Side-chain substitutions in a minibinder against a bacterial response regulator

The site on this target, a DNA-binding response regulator from Pseudomonadota, posed a problem of mixed chemistry. Its largely helical surface placed leucine and methionine, which are best shielded from water, among threonines and charged residues, which are costly to bury without a polar partner. The binder was a 91-residue minibinder.

Target sequence: MPDRNQANLLTVYLLEHVNAIRTRQLGLLGRMAGIRVAGSGASATTELAGLMRHRPDVVLISLGTGYAHALQEVRTLRSMLPDTIVIVLADNLGPPLRRACLKAGGSYCFDKTLELDALRLVMAGLAATSRP

Starting binder sequence: MSKEEETDKMALIAMAFLIIALKNGKISADKAMKIIKELIEVGSFIKKPIKKVEKILSKASKSENPEKVINEAYELVMKAIKKFDKKVKNQ

This is the structural model for those sequences.
């Protein structure tokens, strides 16, 4: 039987500025098998020490208004945590913004509303493959 | 590169970004100082440069030109990153 010890869980750090959305997203993540939420907060800026301390496998970062600053946060995450997978979530994610997210270093880029199924599939795949 | 060296490099990068966020008004000075103190506790070999940056930034509220003081702190962090990169190359 597989070991049910949580030591091999995919660790996730959630960055979302809006409290109500962050709470909903934490609930979603808490229902995903193979995943442990290492921390959460409003932005990469406010969570710098926690991000360094936990060195999560995955960062979920939600773009709010002011995309330039949020994309700079993605670049910083890639520089600071080169082994961490960065998944970018945004509203109204058209092709130019999608290209900008990937260019900044996002490994995946999903519409926060329309692509939740794709997000769940990627997270499940990462959880399965990160535990050899 | 050792795990301690990786942690030190990550802390310097985080510090540089934090100072940029402070300069651009994305974070308050009080919250930035709290994060700086947390970063000091994470690093292994960079505590002295980070404490020097902390001292410079603490003076910004009393300075006639706070932006100049913040720029000075940024330059110290960038110098520390350059010294770190030179040290790693010479190994």
């Amino acid at each position: 039987m597989p070991d049910r010890n949580q030591a091999n869980l995919l660790t996730v750090y959630l960055l979302e500025h809006v409290n109500a959305i962050r709470t909903r997203q934490l609930g979603l993540l808490g229902r995903m098998a193979g995943i442990r939420v290492a921390g959460s907060g409003a932005s990469a800026t406010t969570e710098l020490a926690g991000l360094m301390r936990h060195r999560p496998d995955v960062v979920l970062i939600s773009l709010g208004t002011g995309y330039a600053h949020a994309l700079q946060e993605v670049r910083t995450l890639r520089s600071m945590l080169p082994d961490t997978i960065v998944i970018v979530l945004a509203d109204n994610l058209g092709p130019p913004l999608r290209r900008a997210c990937l260019k900044a270093g996002g490994s995946y880029c999903f519409d926060k509303t329309l692509e939740l199924d794709a997000l769940r599939l990627v997270m499940a795949g990462l959880a399965a493959t990160s535990r050899p | 590169m050792s795990k301690e060296e990786e942690t030190d490099k990550m802390a310097l990068i985080a510090m540089a970004f934090l100072i940029i966020a402070l300069k651009n008004g994305k974070i308050s000075a009080d919250k930035a100082m709290k994060i700086i103190k947390e970063l000091i506790e994470v690093g292994s070999f960079i505590k002295k440069p980070i404490k020097k940056v902390e001292k410079i930034l603490s003076k910004a509220s009393k300075s006639e030109n706070p932006e100049k003081v913040i720029n000075e702190a940024y330059e110290l962090v960038m110098k520390a990153i350059k010294k770190f990169d030179k040290k790693v190359k010479n190994q």

All structures and effects on binding described here came from a predictive model and are presumably fair estimates, but none was measured. Initially, the binder's first helix lay across target residues L48, M52, T76 and M80, its second helix met L48, A49 and M52, and the loop between them reached H69. Each step altered the best design so far, called the parent. Substituted positions always belong to the binder.

1. K to R at position 26 and L to R at position 39 were together predicted to diminish binding. Loop residue K26 had rested against target H69, while L39, in the second helix, had grazed target A49 and M52. The variant could not be placed reliably. A charge beside those nonpolar residues may have been costly, although the two effects were not separated. The parent was kept.

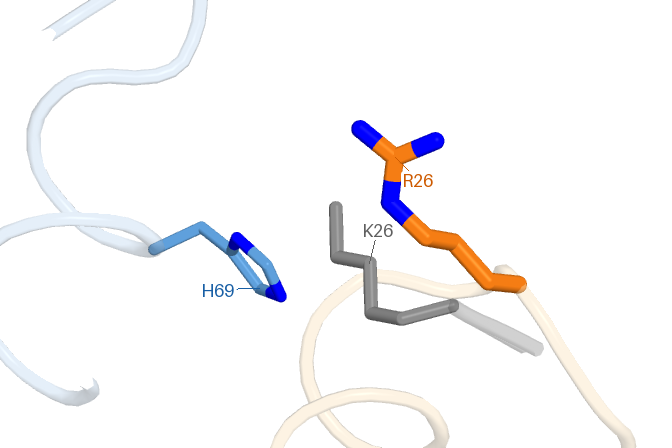
The K to R substitution at position 26 is shown near target H69, with the old side chain gray, the new one orange and the target blue. These views use one predicted model apiece and draw its polar contacts as dashes; the discussion ignores those that don't recur across predictions.

2. With I to T at position 20, in the first helix, predicted affinity rose. Neither side chain touched the target consistently, but binder F17 gained contact with target H69. The smaller, more polar threonine may have acted indirectly, through the seating of the helix. This variant became the parent.

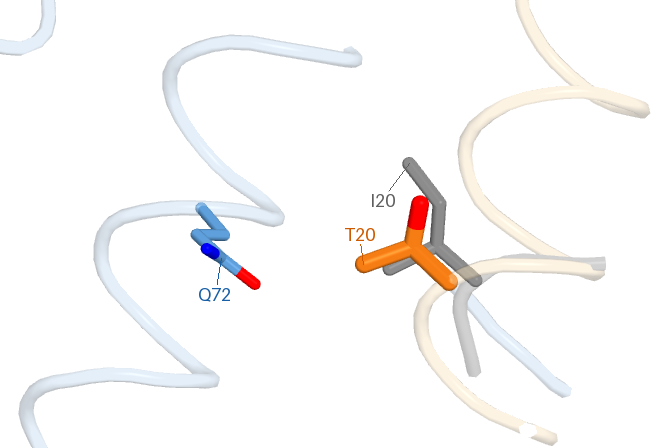
The I to T substitution at position 20 is shown with target Q72.

3. The combination of I to L at position 27, K to F at position 31 and L to E at position 39 was predicted to impair binding severely. Loop residue I27 and second-helix K31 had only brushed target T45 and T46, respectively, whereas L39 now lay against target L48, A49 and M52. No dependable complex emerged, and the variant was dropped. As in step 1, a charge in this nonpolar patch was a plausible but unisolated cause.

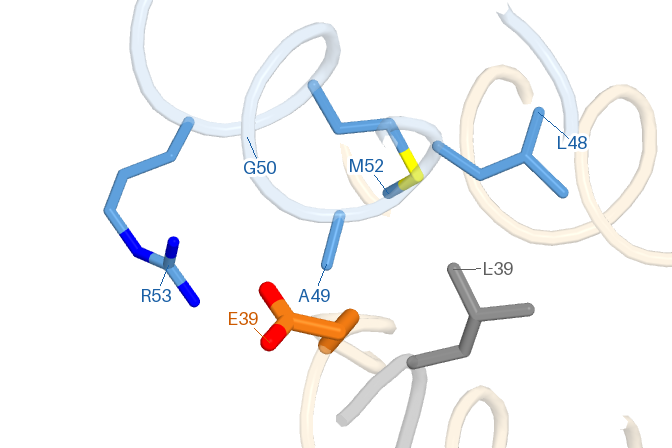
The L to E substitution at position 39 is overlaid on the parent's pose near target L48, A49 and M52.

4. After L to R at position 18, the modelled interface deteriorated sharply. This first-helix leucine had made a hydrophobic contact with target L48, and with arginine the binding mode became uncertain. The guanidinium group probably could not be accommodated against a leucine, which offers no hydrogen-bonding partner in its side chain. L18 was retained.

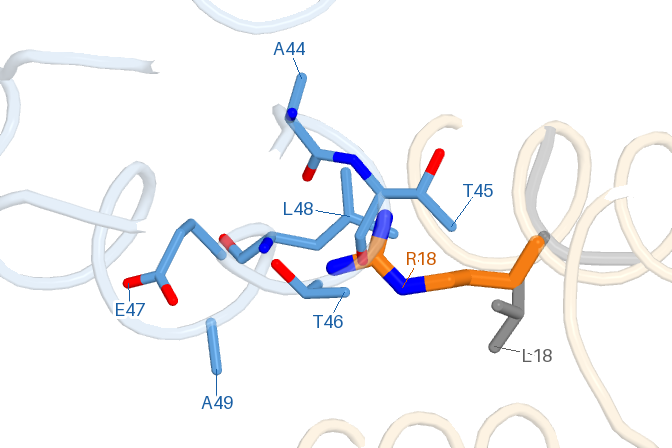
The L to R substitution at position 18 is overlaid on the parent's pose near target T45, L48 and A49.

5. The variant with V to S at position 42 was expected to be a much weaker binder. Valine, in the second helix, had leaned on target M52, whereas the serine variant found no well-defined position on the target. A small hydroxyl-bearing side chain presumably covered the methionine poorly. The parent stood.

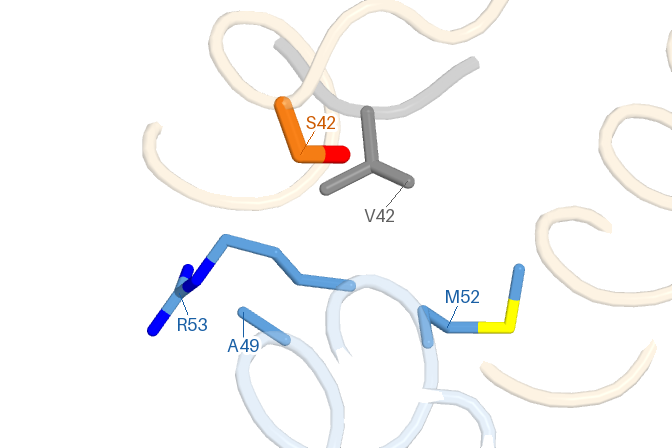
The V to S substitution at position 42 is shown with target A49, M52 and R53.

6. F to H at position 17, in the first helix, was predicted to boost binding. Phenylalanine had touched target T45, L48, H69, Q72, E73 and T76. Histidine gave up H69 and Q72 but kept the rest and formed hydrogen bonds to T45 and T76. Its imidazole apparently suited this polar pocket by preserving a flat ring while satisfying the threonines. H17 was carried forward.

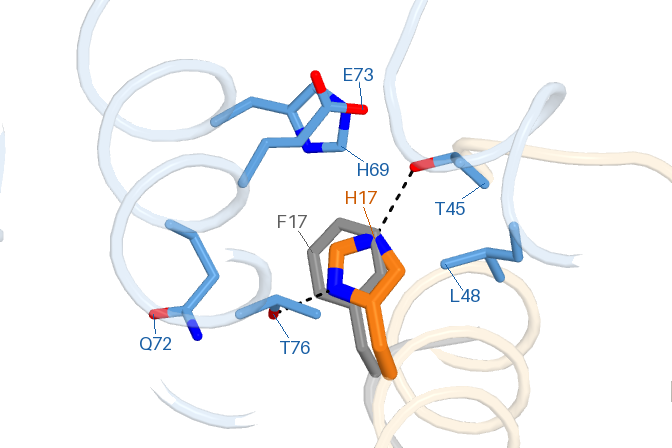
The F to H substitution at position 17 is shown with target T45, L48, E73 and T76.

7. Predicted affinity fell steeply with A to L at position 14 and K to H at position 26. First-helix A14 had sat against target L48, and loop residue K26 against target H69, but the variant had no trustworthy docked arrangement. Leucine may have been too bulky for the space alanine occupied, though the histidine could also have contributed. Neither substitution was kept.

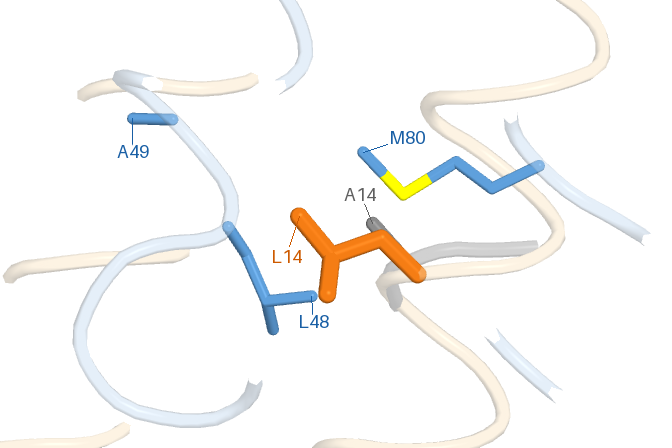
The A to L substitution at position 14 is overlaid on the parent's pose near target L48, A49 and M80.

8. I to T at position 27 and E to D at position 38 were jointly predicted to diminish binding greatly. In the loop, threonine lost the isoleucine's faint contact with target T45. In the second helix, aspartate sat against target A49, which glutamate had only skimmed. These modest changes did not explain so large an effect. The parent was unchanged.

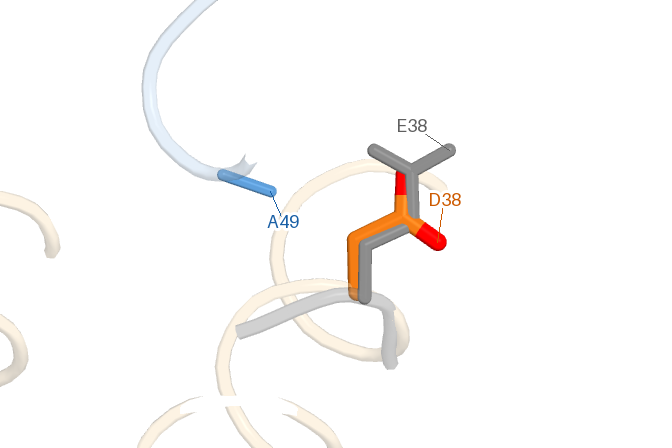
The E to D substitution at position 38 is shown with target A49.

9. With M to V at position 10 and A to R at position 11, both in the first helix, the modelled interface deteriorated badly. M10 had spanned target M52, R55, M80 and L81, and A11 had abutted M52. The variant's placement was unreliable. Valine may have lacked the necessary reach, or arginine may have crowded M52. Both were discarded.

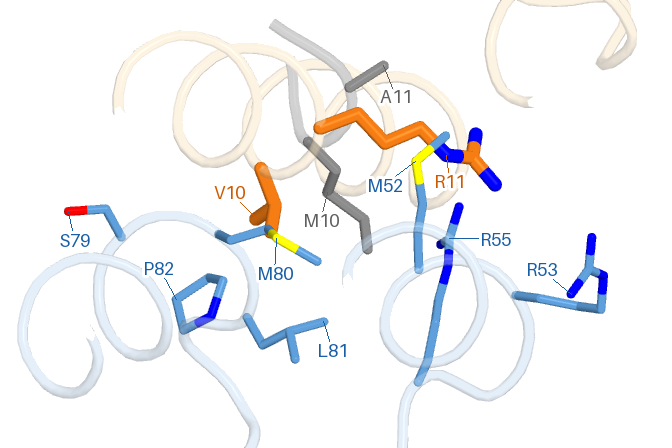
The M to V and A to R substitutions at positions 10 and 11 are overlaid on the parent's pose near target M52, R55, M80 and L81.

10. On its own, M to R at position 10 was predicted to impair binding. Arginine still touched target M52 and M80 and reached P82, but it lost L81 and brought its positive charge near R55. Binder A14 gained contact with target M80, while binder A11, H17 and I35 parted from target M52, E73 and L48, respectively. Length alone was apparently insufficient in this mostly nonpolar pocket, and methionine was retained.

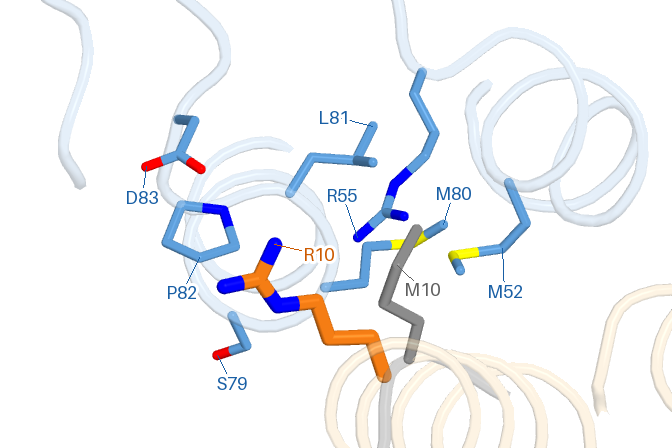
The M to R substitution at position 10 is shown with target M52, R55, M80, L81 and P82.

11. The variant combining K to R at position 3 with F to H at position 84 was expected to be a stronger binder. Early in the first helix, R3 lay against target R55, which lysine had scarcely reached, and binder A14 gained contact with target M80. Position 84, in the fourth helix, made no lasting target contact before or after. Arginines can stack despite their like charges, which may have helped, but neither substitution was tested alone. Both entered the parent.

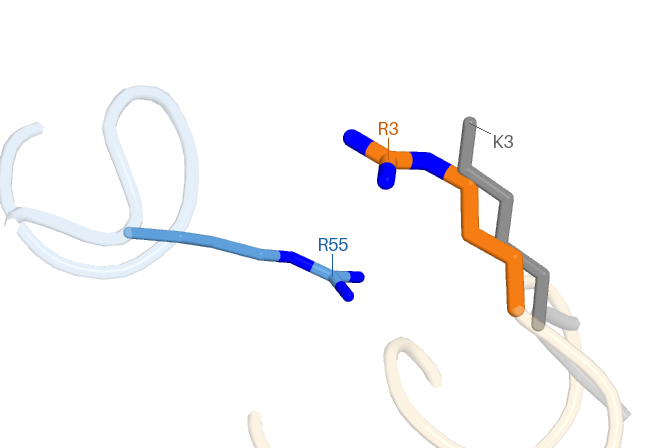
The K to R substitution at position 3 is shown with target R55.

12. T to Y at position 7 and H to Q at position 17 brought a large fall in predicted affinity. These first-helix residues had supplied hydrogen bonds, T7 to target R55 and H17 to target T45 and T76. No convincing complex was obtained. Tyrosine may have been too long to reproduce the threonine's bond, and glutamine may have been a poor substitute for a rigid ring. The pair was rejected.

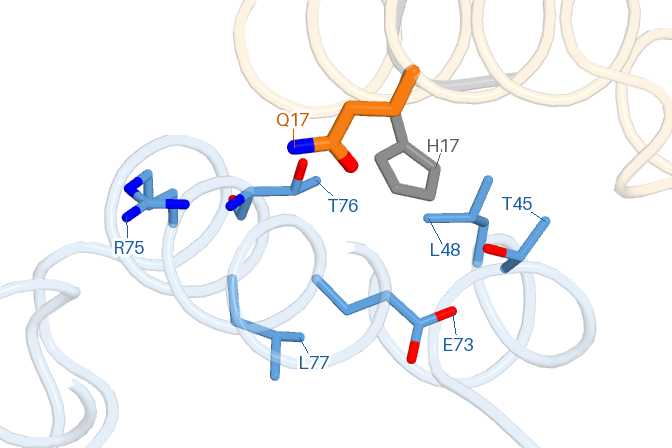
The H to Q substitution at position 17 is overlaid on the parent's pose near target T45, L48, E73 and T76.

13. A to I at position 11 and A to Q at position 21 were predicted to impair binding strongly. Within the first helix, A11 had adjoined target M52 and A21 had lightly touched target T45. The variant's orientation was unresolved. Together with step 9, this suggested little room at position 11, although neither step isolated it. Both alanines remained.

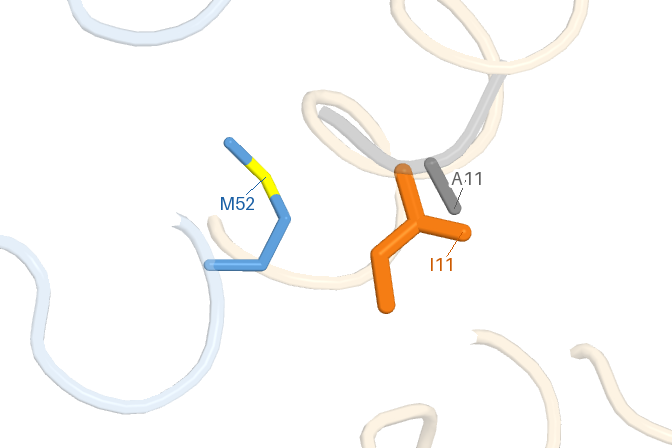
The A to I substitution at position 11 is shown with target M52.

14. With A to E at position 14, H to Y at position 17 and I to V at position 35, the design was expected to be a far weaker binder. A14 had fitted against target L48 and M80, H17 had bonded to target T45 and T76, and second-helix I35 had touched L48. The variant did not dock credibly and was set aside. A buried carboxylate at 14 or an oversized ring at 17 could have been responsible.

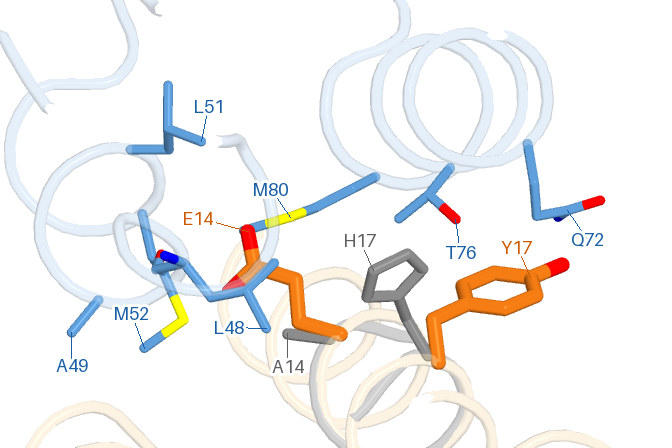
The H to Y and A to E substitutions at positions 17 and 14 are overlaid on the parent's pose near target L48, M52, T76 and M80.

15. The modelled interface improved with K to G at position 26 and I to V at position 35. Glycine kept only a trace of the lysine's contact with target H69, while valine held L48 and added T46. Binder I27 settled against target T45, and binder V42 lost a contact with target R53. Glycine may have let the loop adjust, and valine alone now seemed unlikely to explain step 14. Both were adopted.

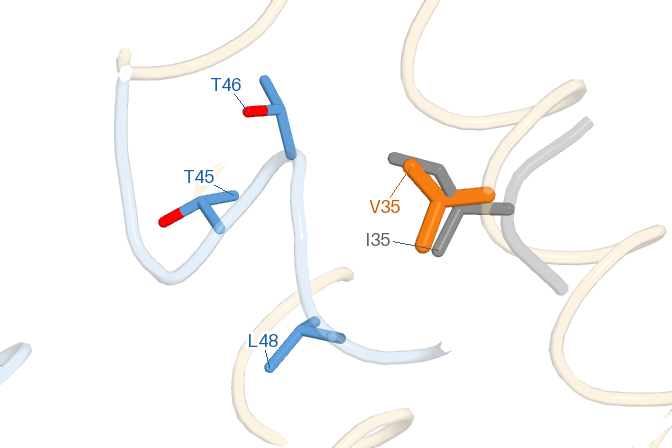
The I to V substitution at position 35 is shown with target T45, T46 and L48.

16. Predicted affinity rose with A to M at position 21, V to L at position 42 and I to M at position 81. M21 engaged target T45 and Q72, where alanine had merely brushed T45, and L42 added target A49 to its contact with M52. Position 81, in the fourth helix, stayed out of steady contact, and binder A14 lost target M80. Broader nonpolar coverage plausibly helped, consistent with step 5, though the credit could not be divided. All were carried forward.

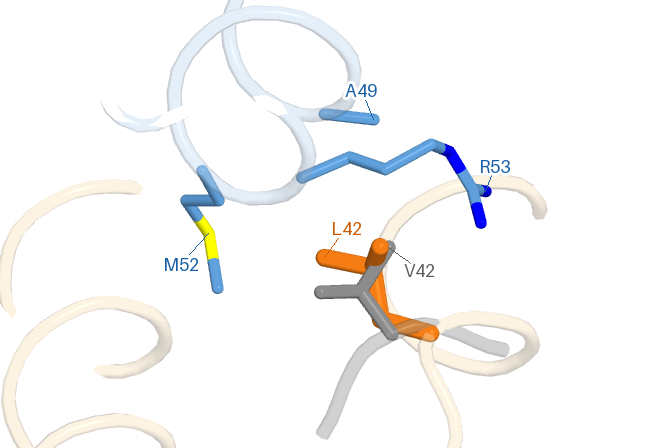
The V to L substitution at position 42 is shown with target A49, M52 and R53.

17. E to Q at position 6, N to M at position 24 and G to V at position 43 were together predicted to boost binding. In the first helix, Q6 replaced a salt bridge to target R55 with a hydrogen bond. M24 lay against target A68 and H69 and made a backbone hydrogen bond with H69, which asparagine had hardly reached. Loop position 43 had no persistent target contact in either form. Binder T20 gained target Q72, while binder H17 lost target L48. The extended contact around H69 may have driven the gain, and all were kept.

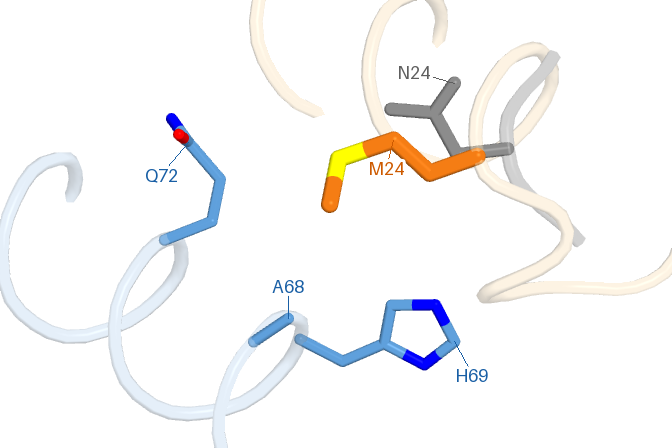
The N to M substitution at position 24 is shown with target A68, H69 and Q72.

The design from step 17 was the best overall, with a confidently modelled interface and much stronger predicted binding than the starting design.

Final binder sequence: MSREEQTDKMALIAMAHLITMLKMGGISADKAMKVIKELIELVSFIKKPIKKVEKILSKASKSENPEKVINEAYELVMKAMKKHDKKVKNQ

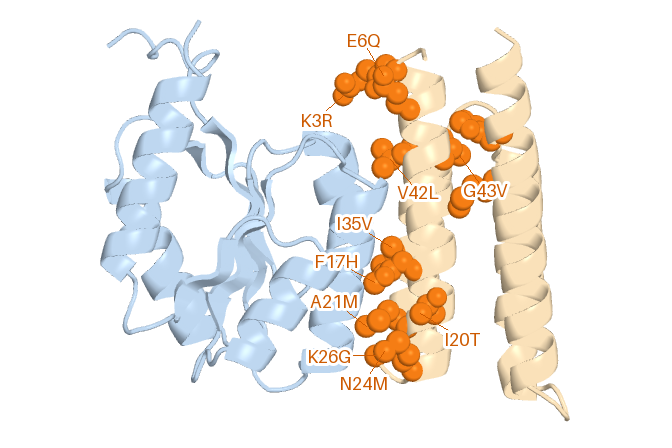
The final complex is shown with the target pale blue, the binder pale orange and side chains that differ from the start as orange spheres.

Overall, the predictions favored nonpolar coverage of target L48, A49, M52 and M80. Binder M10 supplied uncharged reach, I13 met target S79 and M80, leucines at 18, 39 and 42 and valine at 35 covered the patch around L48 and M52, and alanines at 11 and 14 allowed close approach. Around this core, they favored histidine at 17 for target T45 and T76, and hydrogen-bonding residues at 6 and 7 for target R55, with arginine tolerated at 3. Methionines at 21 and 24 extended the interface toward target H69, and glycine at 26 accompanied closer loop contact, although these were introduced only in combinations.

The clearest choices to avoid, according to the predictions, were arginine at 10 or 18 and serine at 42. Larger residues at 11 or 14, charge at 39, and glutamine or tyrosine at 17 also appeared disfavored, with less certainty because each was accompanied by other substitutions.